# Tuning a nanobody against a DUF4406 protein

The target is a DUF4406 domain-containing protein from Bacillota: MKKLFISCPMKDKSNAEIIETRNTILERVKLATGEDDLELIDSFFQGAPHDATPLWFLGKSLELLSTADIVAFGPDWDKYRGCKMEHECAKKYGFKILLPEDYYPHCCG

The starting binder is a 115-residue nanobody: EVQLVESGGGLVQTGDSLRLSCAASGSDVAHDLMAWFRQAPGKQRELVARVLSNDRIYYADFAKVRFTISRDTAKQTVYLQMSSLRPEDTAVYYCAVALGSNRYWGQGTQVTVSS

In silico complex, binder last:
Amino acid sequence: MKKLFISCPMKDKSNAEIIETRNTILERVKLATGEDDLELIDSFFQGAPHDATPLWFLGKSLELLSTADIVAFGPDWDKYRGCKMEHECAKKYGFKILLPEDYYPHCCG
Amino acid sequence: EVQLVESGGGLVQTGDSLRLSCAASGSDVAHDLMAWFRQAPGKQRELVARVLSNDRIYYADFAKVRFTISRDTAKQTVYLQMSSLRPEDTAVYYCAVALGSNRYWGQGTQVTVSS
Repeated sequence: MKKLFISCPMKDKSNAEIIETRNTILERVKLATGEDDLELIDSFFQGAPHDATPLWFLGKSLELLSTADIVAFGPDWDKYRGCKMEHECAKKYGFKILLPEDYYPHCCG
Repeated sequence: EVQLVESGGGLVQTGDSLRLSCAASGSDVAHDLMAWFRQAPGKQRELVARVLSNDRIYYADFAKVRFTISRDTAKQTVYLQMSSLRPEDTAVYYCAVALGSNRYWGQGTQVTVSS
């Protein structure tokens, strides 16, 4: 079973919105790549130190990303430092990358 | 509820052409990600082609030369034009759409290519 890492800004989203966004990206990536057996990498950290820094979280994200077969970036990813750094790492280390334009249609409405 | 219905399959000879159609109903899906997949007996389903917008199309390597995906947004229909068919193209062909957090599939249309 192949693994998908999602890099997507979640600022100001409820837990329900986060789940919906991640599932929407997953199903679109499955269709766009033909990977029917694609599993999301869980990026929810339990037990993070109370003094964890943003860089600490990025480090943990990169550990998870390193196990991915596909790395997908959500809408507006290029407006956020963390997503941009994950993108640079995925690019430089030769991962298969999907950007929003690879699986979201452009919408006029 | 979204429903997808494939048609146009059949038994043909090597070298023949077929056009498959996938009619969508129950939602406006003509402007979203739509795809054709195929599944041969005993094999995993594989992507044939997908279309996001009229100018953003992807084909699997085996399909790039011989198959063409297109769609008619007014009819909510996506097409797969297959030419120069070979026995290895024998499969059930499915169309699919991603809508919200779900994927929807048709029931498939059988294409059988004889020697």

All structures and binding effects described here are computed predictions, not laboratory measurements. Residues are numbered sequentially along each chain, without an antibody numbering scheme.

The nanobody sits against a target helix, with CDR1 covering the target's Arg28, Leu31 and Ala32. CDR3 meets the same helix, CDR2 reaches across to the target's Glu101 through Tyr104, and framework residues Phe37 and Leu47 rest near the helix's end. Each candidate modifies the best design so far, called the reference.

## 1. Aspartate 32 to lysine, alanine 35 to threonine

Binder Asp32 forms a salt bridge with target Arg28 and touches Pro105, while Ala35 rests on target Leu31. Do these replacements give better affinity than the reference has?

Prediction: No, far poorer affinity. No reliable pose emerges, possibly because lysine puts a positive charge beside Arg28.

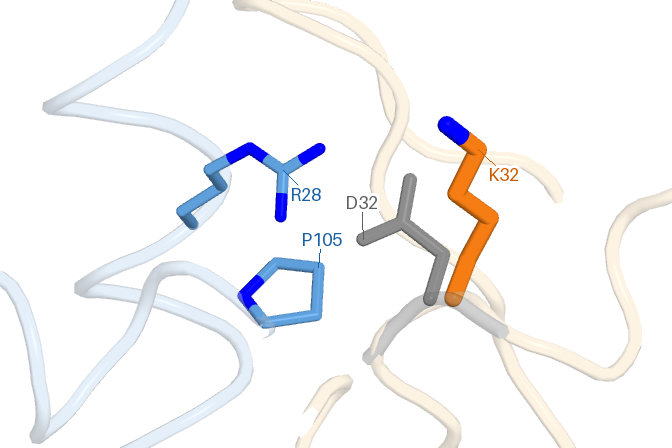
Aspartate 32 to lysine, overlaid on the reference pose, with the old side chain gray, the new one orange, and target Arg28 and Pro105 blue. In every panel, a dashed line is a polar contact in that particular model; the text counts only contacts that most of the models share.

## 2. Aspartate 32 to tyrosine, leucine 52 to serine

Binder Asp32 pairs with target Arg28, and Leu52 lies against target Asp102, Tyr103 and Tyr104. Does this pair help, hurt or do neither?

Prediction: It hurts badly. Placement becomes uncertain, and losing either the negative charge or leucine's hydrophobic surface could be responsible.

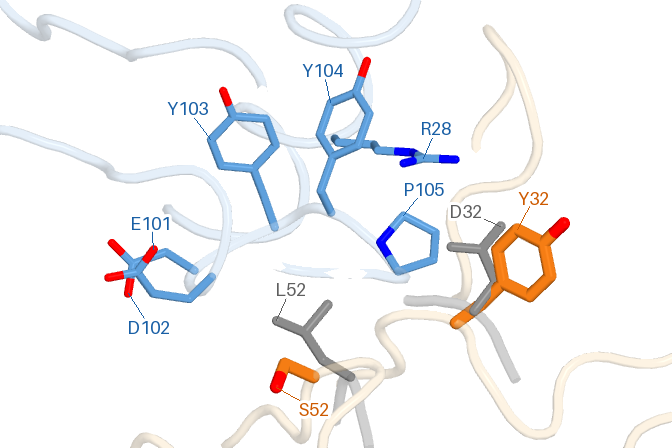
Aspartate 32 to tyrosine and leucine 52 to serine, with target Arg28 and Glu101 through Pro105.

## 3. Aspartate 32 to asparagine, arginine 103 to phenylalanine

Binder Asp32 bridges to target Arg28, and Arg103 to target Glu27 and Asp36. Should these replacements go into affinity maturation?

Prediction: No; they seem to undermine binding severely. The complex has no dependable arrangement, plausibly because neither neutral side chain can form salt bridges.

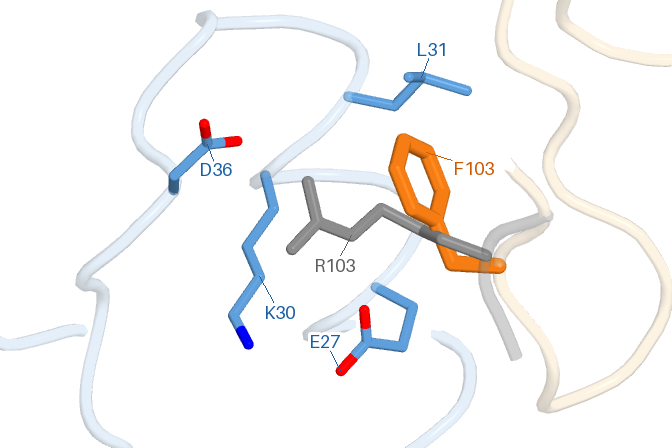
Arginine 103 to phenylalanine, overlaid on the reference pose beside target Glu27 and Asp36.

## 4. Arginine 103 to lysine

Besides making salt bridges, binder Arg103 lies along target Leu31 and the similarly charged Lys30. Does lysine improve complementarity?

Prediction: No, binding worsens sharply. No convincing pose remains although the charge is kept. Arginine's broad guanidinium group may span the target's Glu27 and Asp36 in a way lysine's single amine cannot.

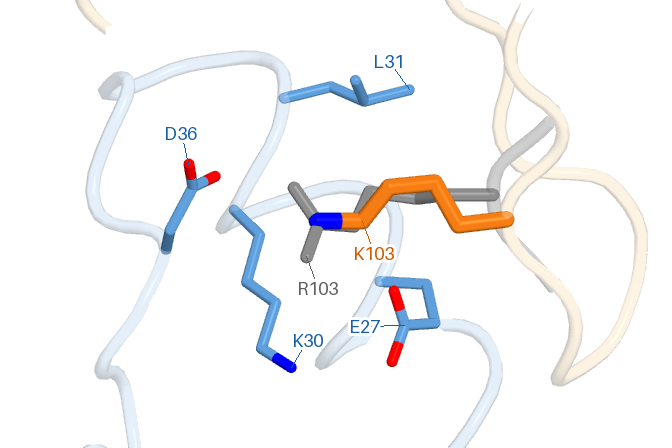
Arginine 103 to lysine, with target Glu27, Lys30, Leu31 and Asp36.

## 5. Arginine 56 to serine, serine 101 to threonine

Binder Arg56 hydrogen-bonds to the backbone of target Glu101, while binder Ser101 bonds to target Glu20 and touches Asn23. Does this candidate beat the reference's affinity?

Prediction: No, much poorer affinity. The pose is unresolved. Losing arginine's reach is one possible cause, but the two effects cannot be separated here.

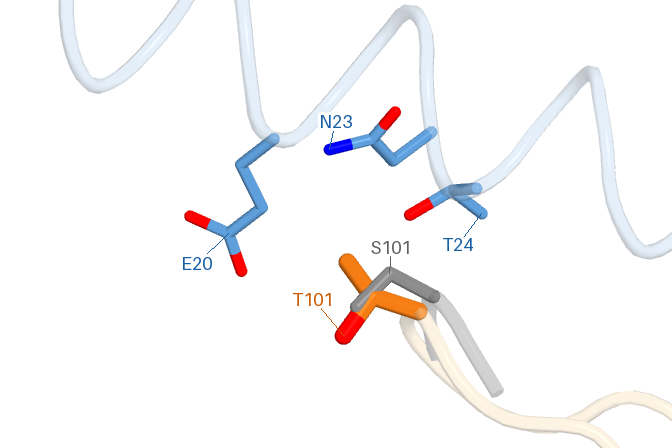
Serine 101 to threonine, with target Glu20, Asn23 and Thr24.

## 6. Arginine 50 to isoleucine, leucine 52 to tyrosine

Binder Arg50 hydrogen-bonds to the backbone of target Ala32, and Leu52 covers target Asp102 through Tyr104. Is this change helpful, harmful or neutral?

Prediction: Very harmful. The nanobody finds no clear placement. Isoleucine's side chain cannot donate that hydrogen bond, and tyrosine may fit leucine's space poorly.

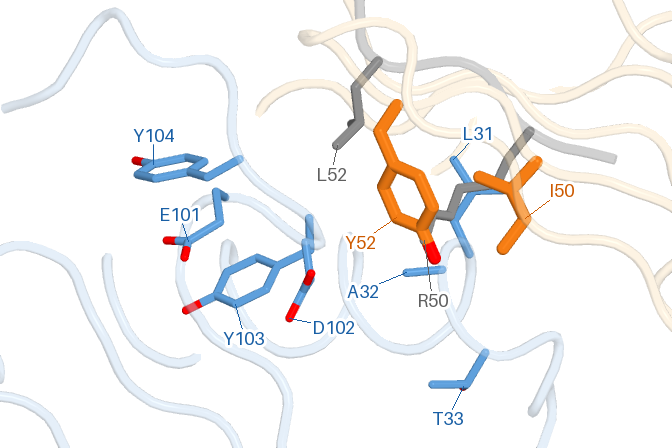
Arginine 50 to isoleucine and leucine 52 to tyrosine, with target Ala32 and Glu101 through Tyr104.

## 7. Aspartate 32 to glutamate

Binder Asp32 contacts target Arg28 and Pro105. Should an acid one carbon longer go into affinity maturation?

Prediction: Yes; it seems to boost binding greatly, and this candidate becomes the reference. Glu32 keeps the salt bridge but leaves Pro105, which binder Leu52 now touches. The backbone of binder Gly100 gains a hydrogen bond to Arg28, while binder Leu47 loses target Gly34. The extra reach may preserve the charge pair while letting neighboring loops settle more favorably.

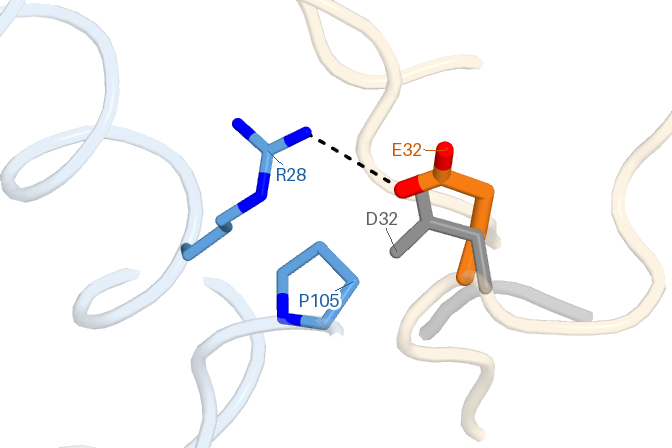
Aspartate 32 to glutamate, with target Arg28 and Pro105.

## 8. Leucine 33 to phenylalanine

Binder Leu33 nestles among target Arg28, Leu31, Ala32 and Tyr103. Does phenylalanine improve the fit?

Prediction: No, binding worsens greatly. No trustworthy pose emerges, suggesting that this hollow needs a particular shape as well as a hydrophobic side chain.

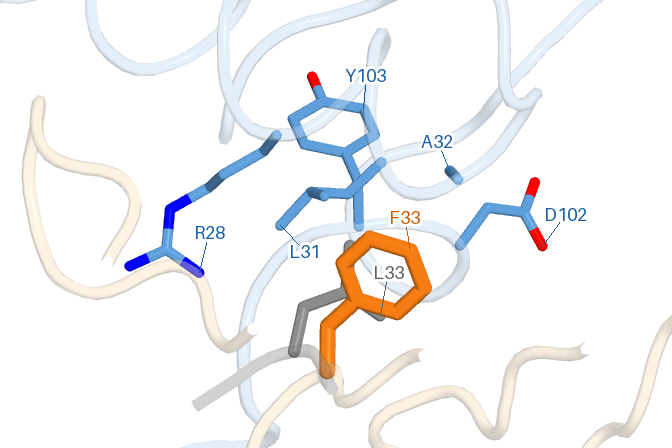
Leucine 33 to phenylalanine, with target Arg28, Leu31, Ala32 and Tyr103.

## 9. Leucine 99 to tyrosine, glycine 100 to proline

Binder Leu99 grazes target Arg28, to which Gly100's backbone hydrogen-bonds. Do these replacements raise affinity above the reference's?

Prediction: No, far poorer affinity. Pro100 keeps the bond, but Tyr99 makes no lasting contact and binder Leu33 loses Arg28. CDR2 both gains and loses contacts. A stiffer CDR3 may shift how the nanobody sits.

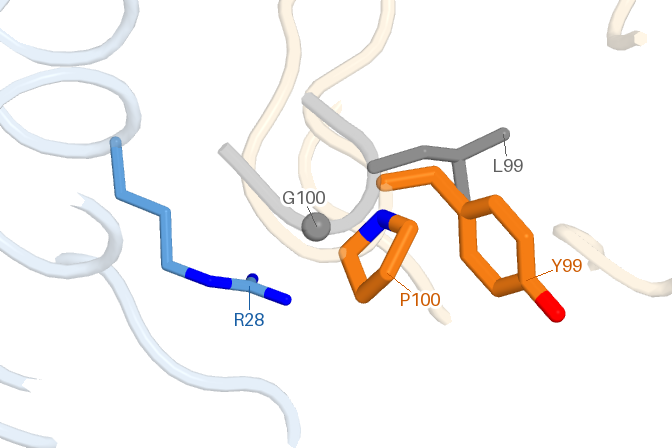
Leucine 99 to tyrosine and glycine 100 to proline, with target Arg28.

## 10. Leucine 52 to glutamine, alanine 96 to glycine

Binder Leu52 rests on target Tyr103 through Pro105, and Ala96 brushes target Leu31. Does this pair help, hurt or do neither?

Prediction: It hurts considerably. The binding arrangement is uncertain. Polar glutamine may suit those rings poorly, and glycine may loosen the base of CDR3.

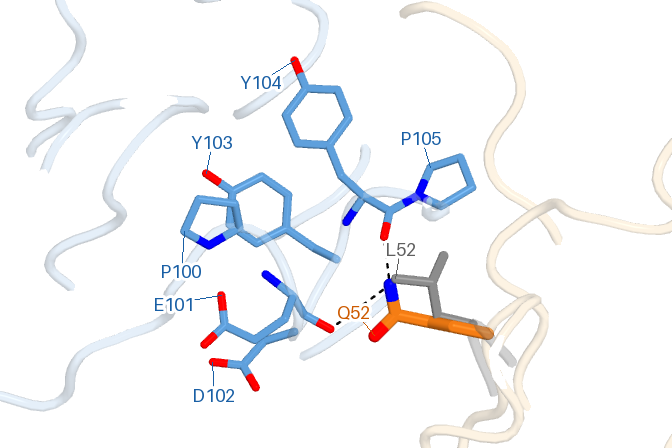
Leucine 52 to glutamine, with target Pro100 through Pro105.

## 11. Arginine 56 to glycine, asparagine 102 to glycine

Binder Arg56 leans on target Glu101, and Asn102 skims target Glu27. Do two glycines belong in affinity maturation?

Prediction: No; they seem to weaken binding greatly. Neither holds a contact. Although binder Leu47 regains target Gly34, the binder's Arg45, Arg50 and Leu52 lose links to target Asp36, Asp102 and Tyr104, respectively, suggesting a wider loosening.

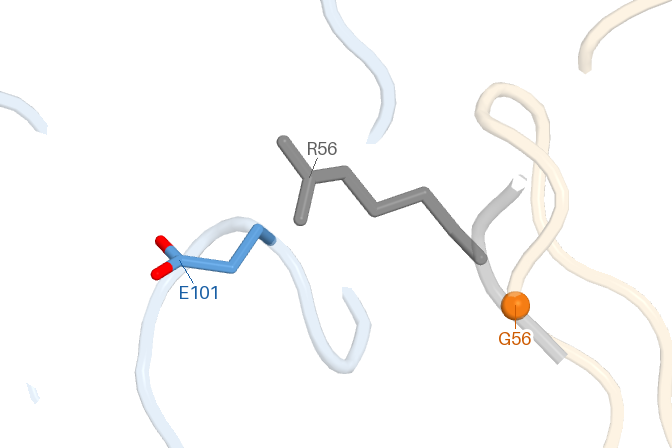
Arginine 56 to glycine, with target Glu101.

## 12. Glutamate 32 to tryptophan

Binder Glu32 pairs with target Arg28. Does tryptophan improve complementarity?

Prediction: No, binding worsens drastically. There is no reliable pose, and this lone replacement suggests that aromatic bulk cannot stand in for the salt bridge.

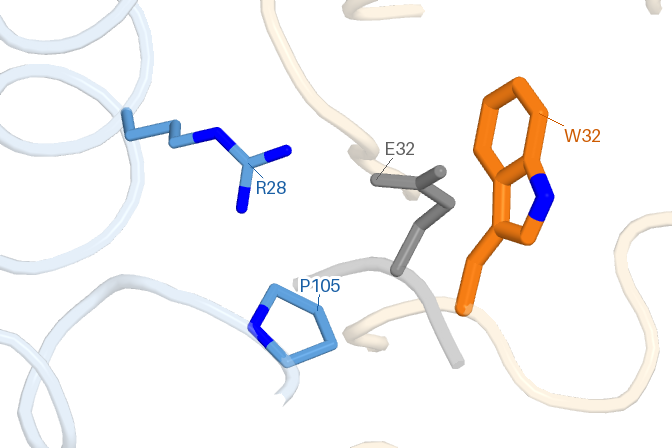
Glutamate 32 to tryptophan, with target Arg28 and Pro105.

## 13. Leucine 33 to isoleucine, arginine 56 to histidine

Binder Leu33 sits between the target's helix and Tyr103, while Arg56 touches target Glu101. Does this candidate have better affinity than the reference?

Prediction: No, much poorer affinity. Ile33 keeps leucine's partners, but His56 disengages. Binder His31, Glu32 and Arg50 gain contacts while framework Phe37, Arg45 and Leu47 lose some, so either replacement may tilt the nanobody.

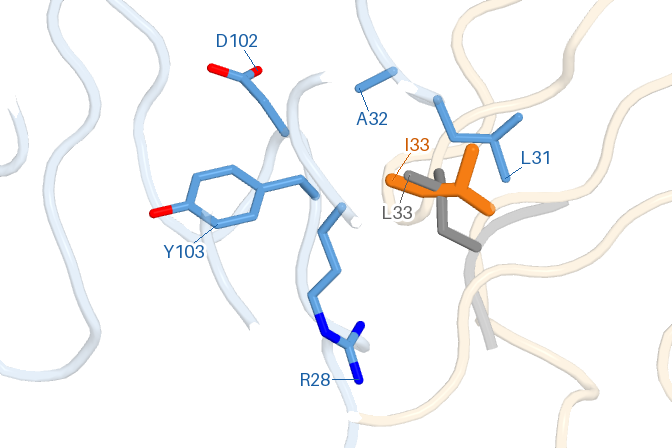
Leucine 33 to isoleucine, with target Arg28, Leu31, Ala32 and Tyr103.

## 14. Serine 101 to threonine, asparagine 102 to serine

Binder Ser101 only brushes target Glu20, Asn23, Thr24 and Glu27, and binder Asn102 grazes Glu27 too. Is this pair helpful, harmful or neutral?

Prediction: Helpful, and both replacements join the reference. Thr101 settles against Asn23, perhaps through its added methyl group, while Ser102 stays in faint contact with Glu27. Neither earns sole credit, but threonine's acceptance here hints that losing Arg56 was candidate 5's problem.

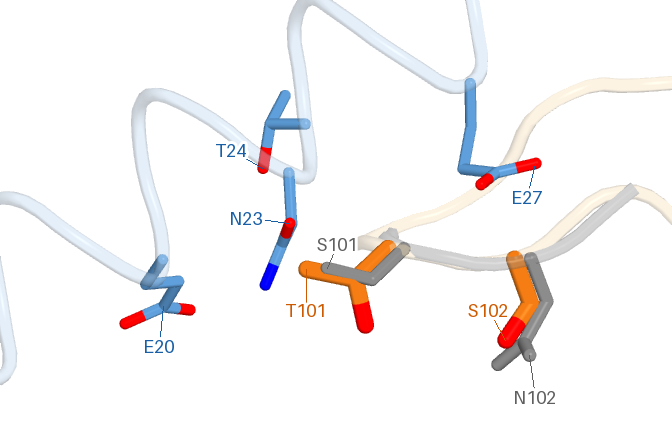
Serine 101 to threonine and asparagine 102 to serine, with target Glu20, Asn23, Thr24 and Glu27.

## 15. Alanine 35 to glycine, asparagine 54 to glutamate

Binder Ala35 touches target Leu31, while binder Asn54 has no consistent target partner. Should these replacements go into affinity maturation?

Prediction: Yes; they seem to boost binding, and both enter the reference. Gly35 only grazes Leu31 and Glu54 remains unengaged, so their own contacts do not explain the gain. It may be indirect: target Asp102 now meets binder Leu52 and forms a salt bridge with binder Arg56.

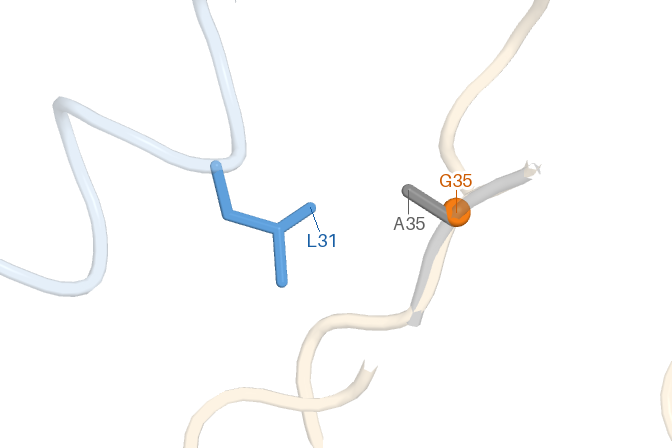
Alanine 35 to glycine, with target Leu31.

## 16. Alanine 96 to tryptophan, arginine 103 to lysine

Binder Ala96 skims target Leu31, and Arg103 bridges target Glu27 and Asp36. Does this pair improve complementarity?

Prediction: No, binding worsens severely, leaving no credible pose. Lysine alone is already damaging in candidate 4, so tryptophan's own effect is unknown.

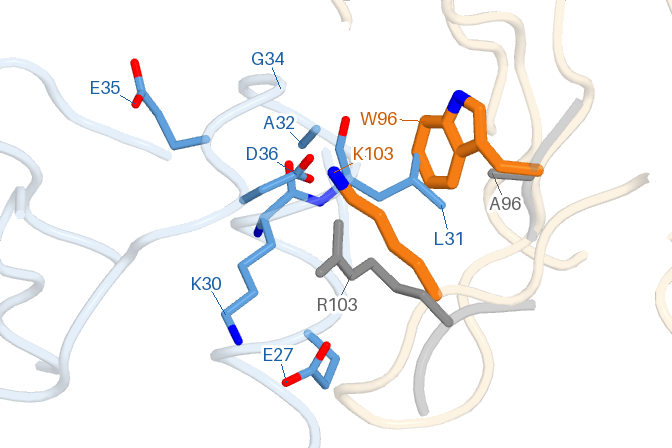
Alanine 96 to tryptophan and arginine 103 to lysine, overlaid on the reference pose beside target Glu27, Leu31 and Asp36.

## 17. Leucine 33 to phenylalanine

Binder Leu33 still contacts target Arg28, Leu31, Ala32 and Tyr103. Does phenylalanine give better affinity in the updated reference?

Prediction: No, far poorer affinity. Placement is again uncertain, suggesting that the intervening replacements have not made this hollow suit a ring.

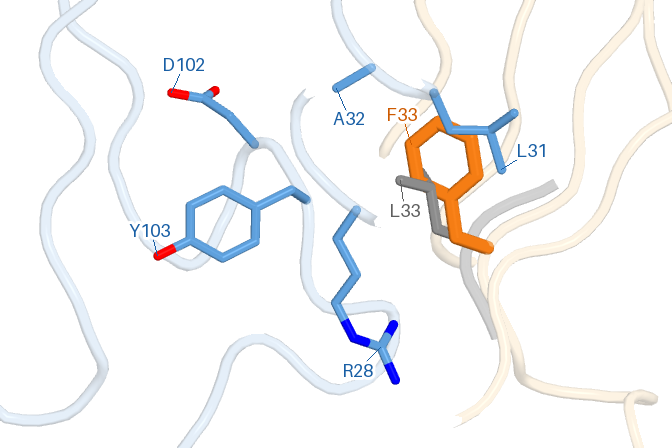
Leucine 33 to phenylalanine, with target Arg28, Leu31, Ala32 and Tyr103.

## 18. Glutamate 32 to tyrosine, leucine 33 to aspartate

Binder Glu32 engages target Arg28 and Pro105, while Leu33 fills the adjacent hollow. Does this pair help, hurt or do neither?

Prediction: It hurts badly. No clear pose forms. Moving the acid along by one position probably sacrifices the salt bridge and puts charge in hydrophobic surroundings.

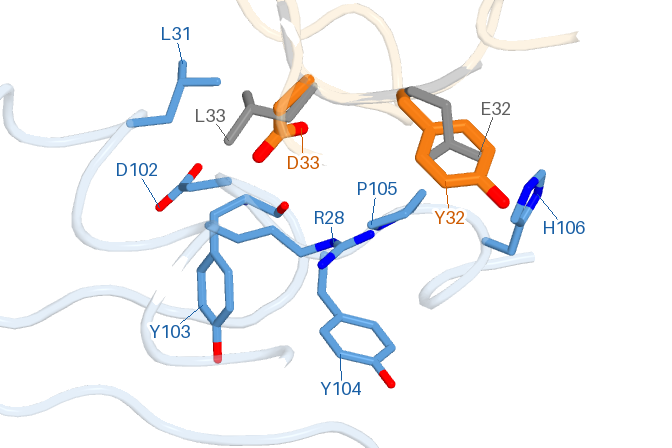
Glutamate 32 to tyrosine and leucine 33 to aspartate, overlaid on the reference pose beside target Arg28, Leu31, Tyr103 and Pro105.

## 19. Leucine 33 to glutamine, glycine 100 to tyrosine

Binder Leu33 and Gly100 both meet target Arg28, through packing and a backbone hydrogen bond respectively. Should these replacements go into affinity maturation?

Prediction: No; they seem to undermine binding severely. The pose is unresolved. Glutamine may be too polar for the hollow, and tyrosine may crowd CDR3.

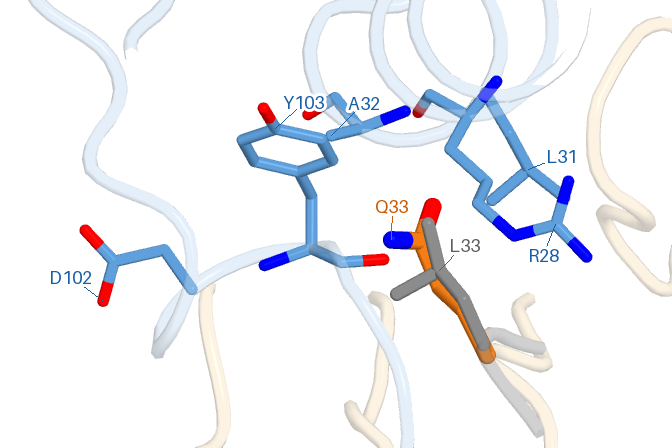
Leucine 33 to glutamine, overlaid on the reference pose beside target Arg28, Leu31, Ala32 and Tyr103.

## What this target wants

The best design overall is candidate 15: EVQLVESGGGLVQTGDSLRLSCAASGSDVAHELMGWFRQAPGKQRELVARVLSEDRIYYADFAKVRFTISRDTAKQTVYLQMSSLRPEDTAVYYCAVALGTSRYWGQGTQVTVSS

It carries Glu32, Gly35, Glu54, Thr101 and Ser102, has a confidently modelled interface, and is predicted to bind far better than the starting design.

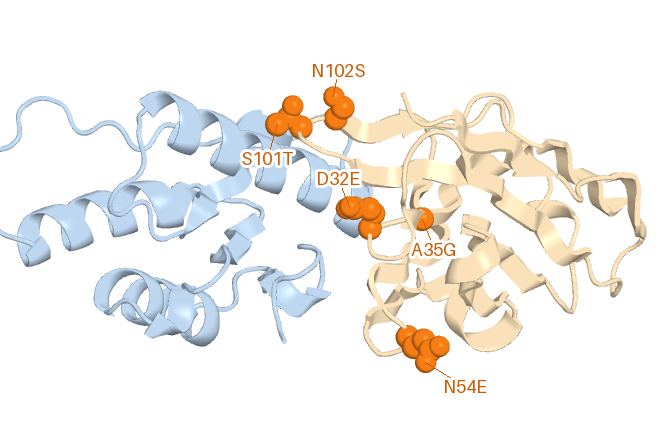
The final complex, with the target pale blue, the binder pale orange, and side chains that differ from the start as orange spheres.

The predictions favor matched charges around a hydrophobic center. Binder position 32 wants an acid facing target Arg28, with glutamate preferred to aspartate. Position 103 wants arginine to span target Glu27 and Asp36. Leucine is favored at 33, between the target's helix and Tyr103, and at 52, against target Asp102 through Pro105.

They also favor keeping the binder's Arg50 and Arg56 near target Asp102, and Gly100 beside target Arg28. The evidence for these three and Leu52 comes only from paired replacements, as do the gains from Thr101 with Ser102 and Gly35 with Glu54.

In the binder, the predictions argue against neutral or positive residues at 32, aromatic or polar residues at 33, and shortening Arg56. Even conservative swaps deserve caution: lysine at 103 keeps the charge, yet is predicted to bind far worse.